An antibody at this site has to cover small nonpolar side chains while also accommodating the charged groups, amides and exposed backbone around them. The surface, formed by helices and adjoining loops, belongs to a Rap1a/Tai family immunity protein from Rhodocyclales.

Target sequence, possibly a single domain: MNLNGVDFLAAWTHTEPAIRERAQLYLLGVMDASEGRAWCSYSRAKSITLHELVFASLRKTSPARLQQRASLLIESALRSSLPCKVKT

Starting antibody Fv: VH: EVQLVESGGGVVQPGGSLRLSCAASGFTFDYYFESWIRQAPGKGLEWVSGIISDFGFIYYRDSVKGRFTISRDNSRKTLYLQMNSLRAEDTAVYYCARRELYDFVEPGEVYWGQGTTVTVSS VL: DIVMTQTPLSLPVTPGEPASISCRSNQDLVDGDGNNYLEWYLQKPGQSPRLLIYKASNRASGVPDRFSGSGAGTDFTLRISRVEAEDVGVYYCMQYNQVPLTFGQGTKVDIK

The predicted pose of the binder on its target:
């Protein structure tokens, strides 16, 4: 089972709180699994700021791209704002 | 045979209003992104607004926000663009376009109508 | 907004010879999945635009194989290996990474 970005965003903005909570848990799971690897790090931003960064990014994502796997879109949004440092 | 047909264009004065329609026929796929794209005389293409069929997520370019409203009547298979507070720079041929959305693999086909002309002049 | 810049804006061609059109964006069009969200369109005189290339390098259904797309990131090229008279018109690149969707200025291809 894969979740695309359109369905994720629809769940995140759903009128039913239980459905919104499922989307928020999915987001947390992707963040936890990818922190330190795809983006860095929880120490650079509060949780609410991270959620707002992802939401703003998905709102700007074109529908053709938004139909892709939600986890990849979330990682891309976080990497764009919070890239891991490159050692010299 | 799939078809998109625009209508509702015309000549209006600045500050006026028009409603454009785009009637769709022959499509069997219901998951798509529909857009209005305009082309001023002798100029290039400019995307104006779009809507995703399933959830009604709506998108506008900044220059038309608050003046234009995109909507869809699914029972009539018709896309609308309500244009208010029209300006001379809104003069263009307006196309509707439909992109079929496929999950994870490929963008679907993109279909265009023939366009309808909007002229905003004194 | 992502700005798309096409060069040249006018391209006189001789039938049978190759032609190339360049498109540059001010932001990366590649996603984390490695796909480049760029399309090429042709608008023939008096007609609506037609999709030629999607994801930078894939030909759309029914598009002759003389058309090819290449490039990644911010720099993209459309090539016509052997131009035919029916290829005249205005070619546009379009990014579909972010909303608003944005087009290049267009490249008018004409027979010399």
């Amino acid at each position: 089972m894969n979740l695309n970005g359109v369905d994720f965003l629809a769940a995140w903005t759903h009128t039913e709180p239980a459905i919104r909570e499922r989307a928020q848990l999915y987001l947390l799971g992707v963040m936890d699994a990818s922190e330190g690897r795809a983006w860095c790090s929880y120490s650079r931003a509060k949780s609410i700021t991270l959620h707002e960064l992802v939401f703003a990014s998905l709102r700007k994502t074109s529908p053709a791209r938004l139909q892709q796997r939600a986890s990849l879109l979330i990682e891309s949004a976080l990497r764009s704002s919070l890239p891991c440092k490159v050692k010299t | 045979e799939v078809q998109l047909v625009e209508s509702g264009g015309g000549v209006v004065q600045p500050g006026g209003s028009l409603r454009l329609s785009c009637a769709a026929s022959g499509f069997t796929f219901d998951y798509y992104f529909e857009s209005w794209i305009r082309q001023a005389p002798g100029k290039g293409l400019e995307w104006v607004s779009g809507i995703i069929s399933d959830f009604g997520f709506i998108y506008y370019r900044d220059s038309v926000k608050g003046r234009f409203t995109i909507s869809r009547d699914n029972s009539r298979k018709t896309l609308y663009l309500q244009m208010n507070s029209l300006r001379a720079e809104d003069t263009a041929v307006y196309y509707c376009a439909r992109r079929e959305l496929y999950d994870f693999v490929e963008p679907g086909e993109v279909y265009w109508g023939q366009g309808t002309t909007v002229t905003v002049s004194s | 907004d992502i700005v798309m810049t096409q060069t040249p804006l006018s391209l006189p061609v001789t039938p049978g010879e190759p032609a190339s059109i360049s498109c540059r964006s001010n932001q990366d069009l590649v996603d984390g999945d490695g796909n480049n969200y760029l399309e090429w369109y042709l608008q023939k005189p008096g007609q609506s635009p037609r999709l030629l290339i999607y994801k930078a390098s894939n030909r759309a259904s029914g598009v002759p194989d003389r058309f090819s797309g290449s490039g990644a990131g911010t720099d993209f090229t459309l090539r016509i290996s052997r131009v035919e008279a029916e290829d005249v018109g205005v070619y546009y690149c379009m990014q579909y990474n972010q909303v608003p969707l944005t087009f290049g200025q267009g490249t008018k291809v004409d027979i010399k």

All structures and outcomes here are computed predictions, and none has been checked by experiment. Residues are numbered sequentially along each chain, not by an antibody convention. Each trial modifies the best design so far, called the baseline, and is compared with it.

## Trial 1

Heavy-chain Y31N replaces a CDR-H1 tyrosine that only grazes target Val6. The change is expected to enhance affinity and is kept. Asn31 lies at the edge of target Gln67, while hydrogen bonds appear elsewhere, to target Arg59 and Arg65. The smaller residue may let neighbouring loops settle better.

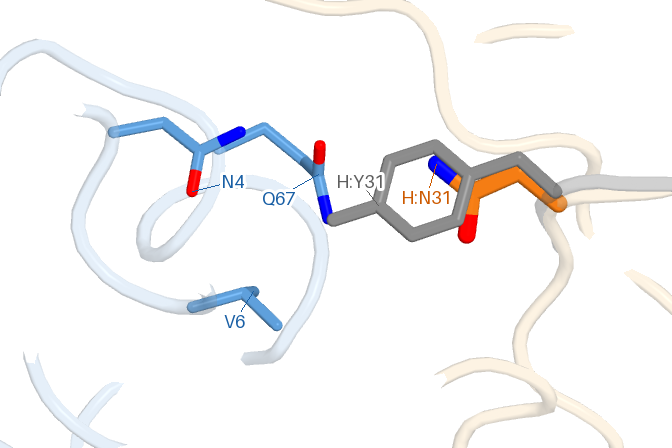
Heavy-chain Y31N, with the old side chain gray, the new one orange, and target Asn4, Val6 and Gln67 blue. Here and below, any dashes link polar atoms that lie close in one sampled model; only those that persist from model to model count as bonds in the text.

## Trial 2

Heavy-chain E100Q neutralizes a CDR-H3 glutamate with no persistent target contact. The predicted effect is positive, and the change joins the baseline. Gln100 also stays clear of the target, and some contacts elsewhere disappear, so the contacts do not explain the gain.

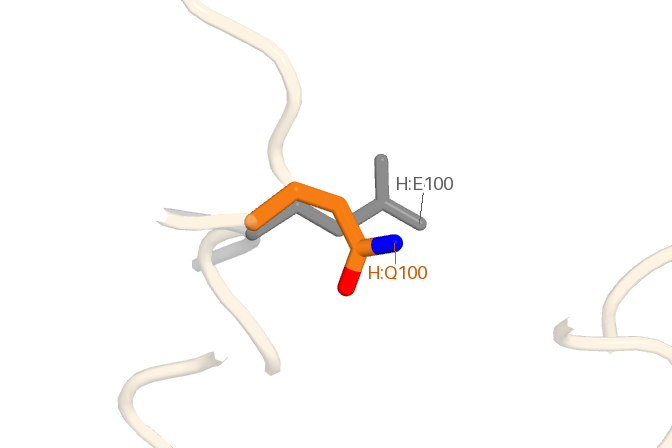
Heavy-chain E100Q, with no target residue near enough to show.

## Trial 3

Heavy-chain D103W accompanies light-chain N97F+Q98D. In CDR-H3, Asp103 hydrogen-bonds to target Asn4 and Gln67. In CDR-L3, Asn97 bonds to target Ser62 and Arg65, and Gln98 rests against target Lys60.

The set is predicted to be strongly damaging and is dropped. Asp98 gains a salt bridge to target Arg65, but Trp103 loses the aspartate's hydrogen bonds, and adjacent Phe104 loses some packing. Disruption of CDR-H3 is a plausible cause, though it is not isolated.

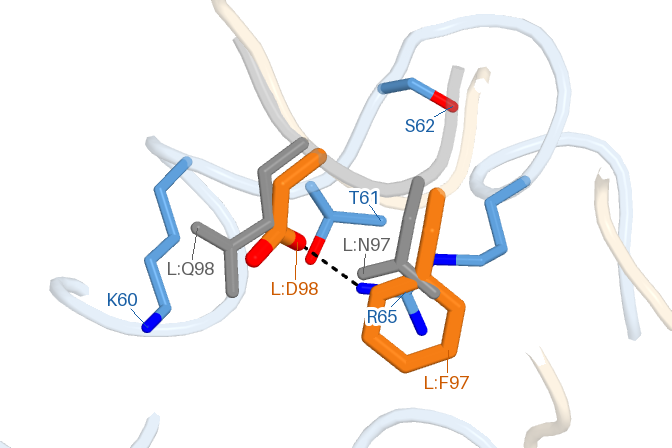
Light-chain N97F+Q98D beside target Lys60, Thr61, Ser62 and Arg65.

## Trial 4

Light-chain N97F alone removes the amide that hydrogen-bonds to target Arg65. It is expected to reduce affinity and is not kept. Phe97 retains packing against Arg65 and the backbone bonds to target Ser62 and Arg65. The side-chain bond is lost, as are several contacts of heavy-chain Phe104, and either loss may matter in this background.

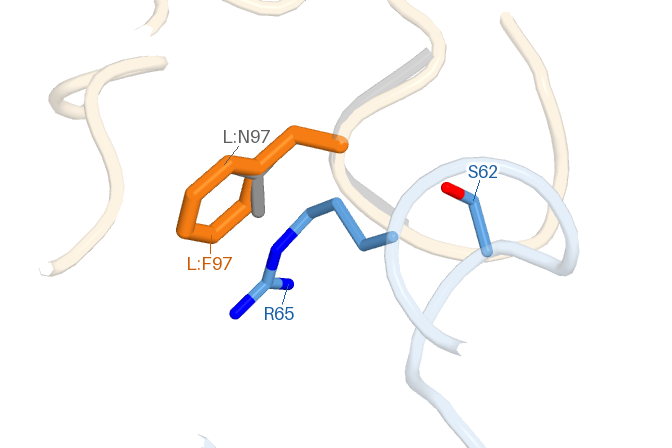
Light-chain N97F with target Ser62 and Arg65.

## Trial 5

Heavy-chain F33L+D103F and light-chain N97L alter residues that respectively contact target Pro63, Asn4 and Gln67, and Ser62 and Arg65. The predicted effect is strongly negative, and the baseline stands. No reliable binding arrangement emerges, so the loss cannot be traced to a particular change.

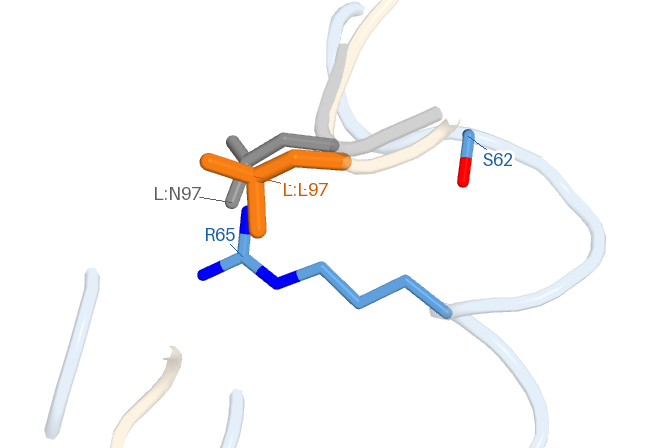
Light-chain N97L with target Ser62 and Arg65.

## Trial 6

Light-chain Y96D replaces a CDR-L3 tyrosine whose ring covers target Ala64 and whose backbone bonds to target Ser62. Predicted to be damaging, it is discarded. Asp96 keeps the backbone bond but loses the packing, probably because a short, charged side chain is a poor partner for alanine's methyl group.

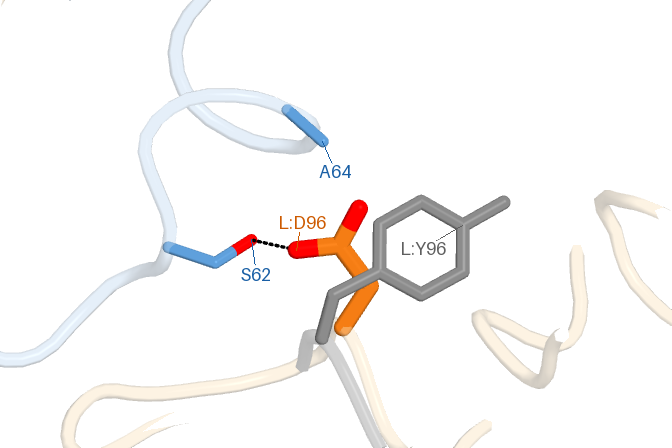
Light-chain Y96D near target Ser62 and Ala64.

## Trial 7

Heavy-chain L101M+Y102W is combined with light-chain D31N. In CDR-H3, Leu101 lies against target Pro63 and Gln67, and Tyr102 brushes target Gln67 and Gln68. In CDR-L1, Asp31 forms a salt bridge with target Arg65.

The combination is expected to reduce affinity sharply and is rejected. The modelled complex is too uncertain to interpret. Loss of the charge pair and crowding in CDR-H3 are both possible causes.

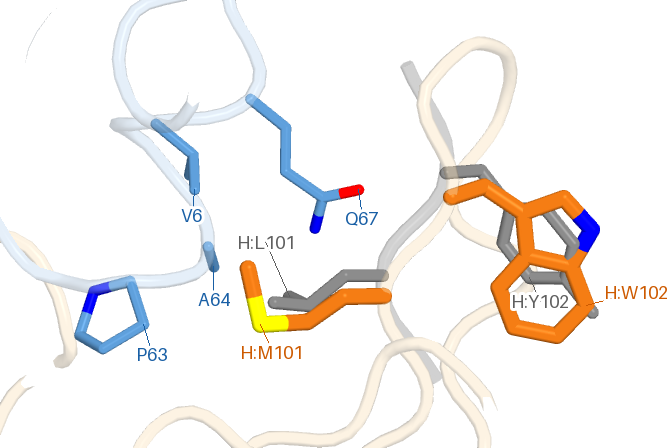
Heavy-chain L101M+Y102W with target Val6, Pro63, Ala64 and Gln67.

## Trial 8

Heavy-chain F55Y+I58T, in CDR-H2, comes with light-chain G32V, in CDR-L1. Phe55 contacts target Ala10, while Ile58 and Gly32 only skim target Arg59 and Ser76, respectively. The set is predicted to be advantageous, and all three changes are carried forward.

Tyr55 spans target Val6, Asp7 and Ala10 and hydrogen-bonds to Asp7. The Thr58 backbone bonds to target Arg59, and Val32 meets target Leu72 and Ser76. The added hydroxyl and nonpolar surface both appear to find suitable partners, but their contributions cannot be separated.

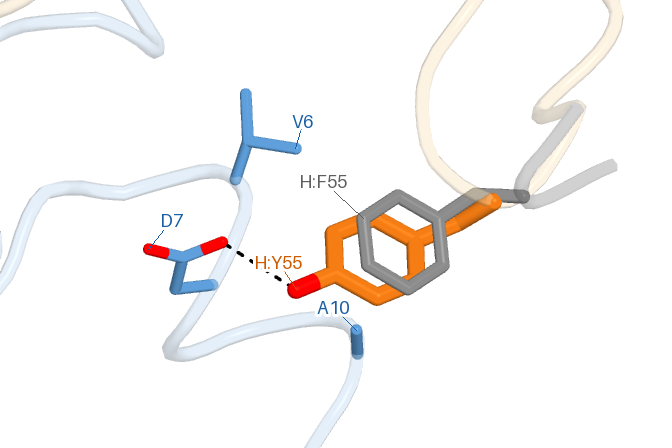
Heavy-chain F55Y beside target Val6, Asp7 and Ala10.

## Trial 9

Heavy-chain F104W enlarges a CDR-H3 residue that lies against target Asn2, Leu3, Asn4, Gln68 and Arg69 and shares a backbone bond with target Gln67. The predicted effect is negative, so phenylalanine stays. Trp104 makes no lasting target contact, and its neighbours' contacts rearrange, suggesting that the indole is too large for this spot.

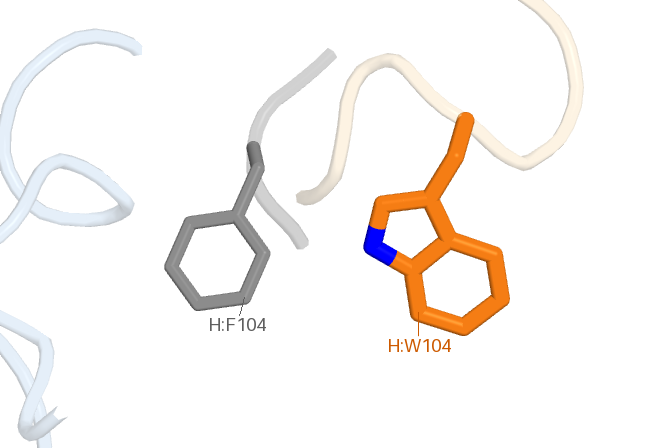
Heavy-chain F104W, with the old binder overlaid on the new pose and no target residue near enough to show.

## Trial 10

Heavy-chain Y102S joins light-chain Y96D+N97F. Tyr102 lightly touches target Gln67, while Tyr96 and Asn97 together hold target Ser62, Ala64 and Arg65. The set is predicted to be severely damaging and is dropped.

The antibody docks differently, with Asp96 paired to target Lys46, Phe97 against target Ser43, Ala45 and Lys46, and Ser102 unengaged. These contacts likely reflect a weakened fit at the original site.

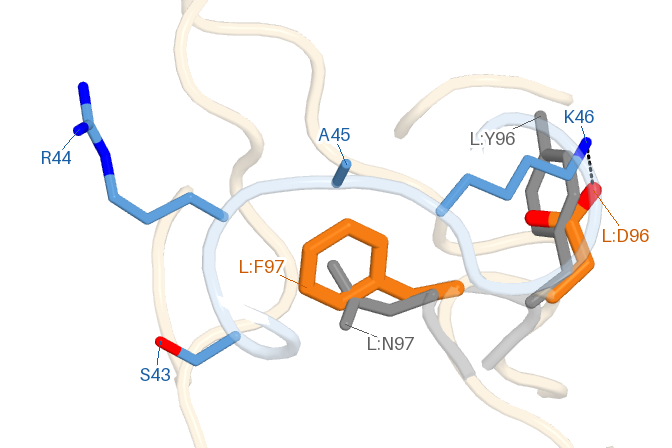
Light-chain Y96D+N97F near target Ser43, Arg44, Ala45 and Lys46, with the old binder overlaid on the new pose.

## Trial 11

Light-chain V99T puts a hydroxyl on a CDR-L3 residue that meets target Lys60 through packing and a backbone bond. It is predicted to be tolerated, with essentially no effect, and is not adopted. Thr99 keeps that bond and trades the packing for a further hydrogen bond to the lysine's backbone, apparently an even exchange.

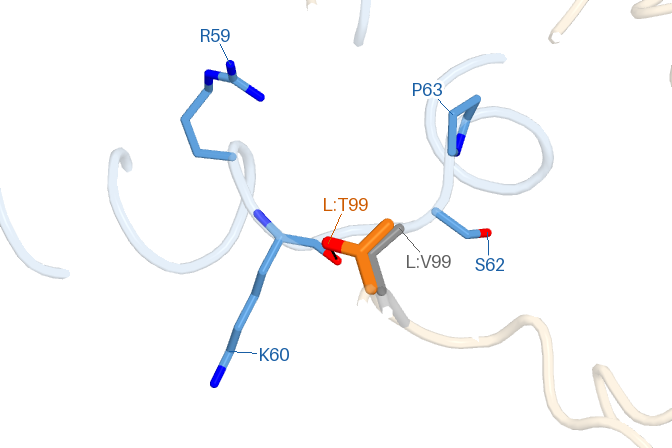
Light-chain V99T with target Arg59, Lys60, Ser62 and Pro63.

## Trial 12

Light-chain N97F+Q98D+V99T alters consecutive CDR-L3 positions. Asn97 engages target Ser62 and Arg65, Gln98 grazes target Lys60 and Ser62, and Val99 contacts the same lysine. The combination is expected to enhance affinity and becomes the baseline.

Asp98 forms salt bridges with target Lys60 and Arg65, Phe97 lies against that arginine, and Thr99 bonds to the lysine's backbone. Because N97F was unfavourable alone in an earlier baseline and V99T was neutral, the new charge pairing is a likely contributor. Q98D is not tested alone, however, and the changes may cooperate.

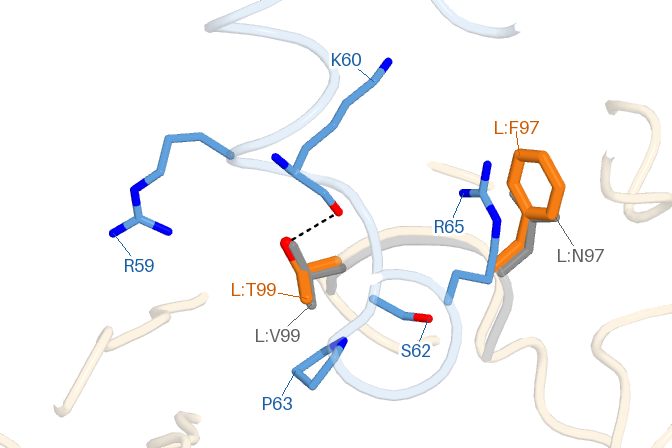
Light-chain N97F+V99T beside target Arg59, Lys60, Ser62, Pro63 and Arg65.

## Trial 13

Light-chain F97S removes the ring resting on target Arg65. The predicted effect is strongly negative, and Phe97 is retained. Ser97 preserves the backbone bonds and adds a side-chain hydrogen bond to Arg65, but lacks the packing that both asparagine and phenylalanine provide. A hydrogen bond apparently cannot substitute for covering this arginine.

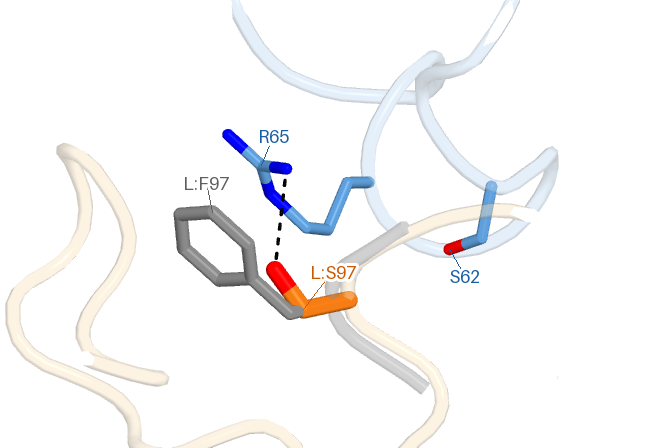
Light-chain F97S with target Ser62 and Arg65.

## Trial 14

Heavy-chain I52V shortens a CDR-H2 side chain that contacts target Pro63. Predicted affinity is about unchanged, and the baseline keeps isoleucine. Val52 still reaches the proline, so the extra carbon seems dispensable.

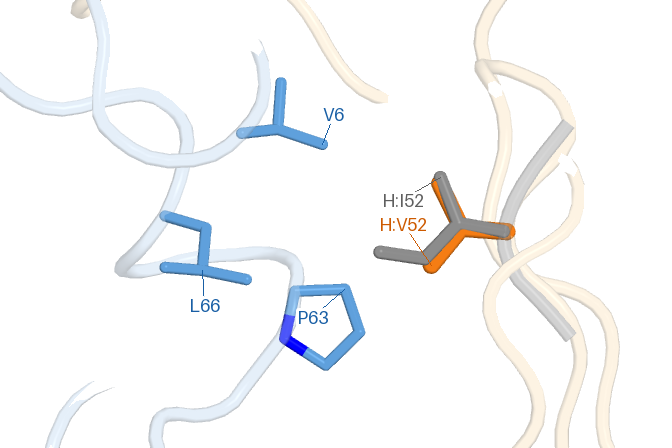
Heavy-chain I52V near target Val6, Pro63 and Leu66.

## Trial 15

Heavy-chain N31L+E106Y accompanies light-chain D98E. In this baseline, Asn31 hydrogen-bonds to target Gln67, Glu106 in CDR-H3 skims target Ala64, and Asp98 bridges target Lys60 and Arg65. The set is expected to reduce affinity and is not kept.

Leu31 loses the hydrogen bond, Tyr106 has no stable contact, and Glu98 pairs only with the lysine. CDR-H3 also loses contacts with target Asn2 and Asn4. Poorer polar matching may be responsible, but no single change can be blamed.

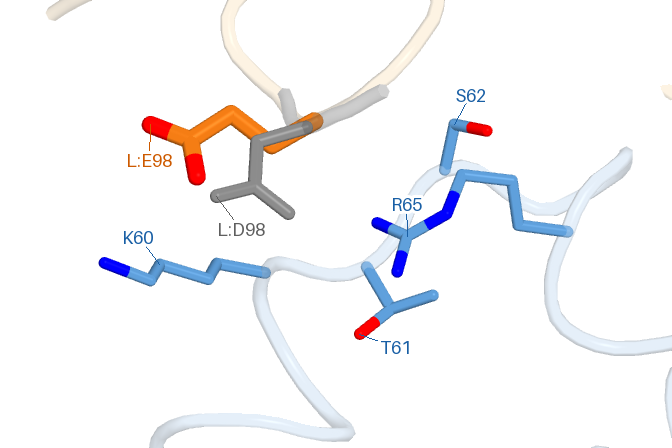
Light-chain D98E with target Lys60, Thr61, Ser62 and Arg65.

## The resulting design

The best design comes from trial 12 and carries heavy-chain Y31N+F55Y+I58T+E100Q and light-chain G32V+N97F+Q98D+V99T. Together these changes are expected to enhance affinity greatly over the start, and the interface is modelled with confidence.

Final sequence: VH: EVQLVESGGGVVQPGGSLRLSCAASGFTFDNYFESWIRQAPGKGLEWVSGIISDYGFTYYRDSVKGRFTISRDNSRKTLYLQMNSLRAEDTAVYYCARRQLYDFVEPGEVYWGQGTTVTVSS VL: DIVMTQTPLSLPVTPGEPASISCRSNQDLVDVDGNNYLEWYLQKPGQSPRLLIYKASNRASGVPDRFSGSGAGTDFTLRISRVEAEDVGVYYCMQYFDTPLTFGQGTKVDIK

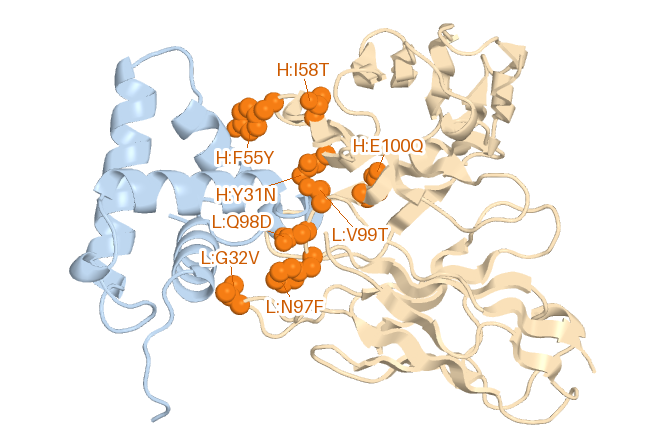
The final complex, with the target pale blue, the binder pale orange and the changed side chains as orange spheres.

The predictions favor a light chain that follows the target from Lys60 to Arg65. Light-chain positions 96, 97 and 99 supply backbone hydrogen bonds, and Tyr96 covers target Ala64. Light-chain Asp31 and Asp98 meet the positive charges, while Tyr37 and Phe97 lie against target Arg65. Phe97 is favored only in the company of Asp98 and Thr99.

On the heavy chain, they favor nonpolar contact with target Pro63 from Phe33, Tyr59, Leu101 and isoleucine or valine at 52. The rings of heavy-chain Tyr55 and Phe57 cover target Val6 and Ala10, with the tyrosine also bonding to target Asp7. Heavy-chain Asn31 and Asp103 offer short polar partners for target Gln67 and Asn4, and Phe104 provides a ring of suitable size.

The predictions argue against tryptophan at heavy-chain 104, aspartate at light-chain 96 and serine at light-chain 97. Aromatics at heavy-chain 103 and loss of the charge at light-chain 31 also look risky, although that evidence comes only from combined changes.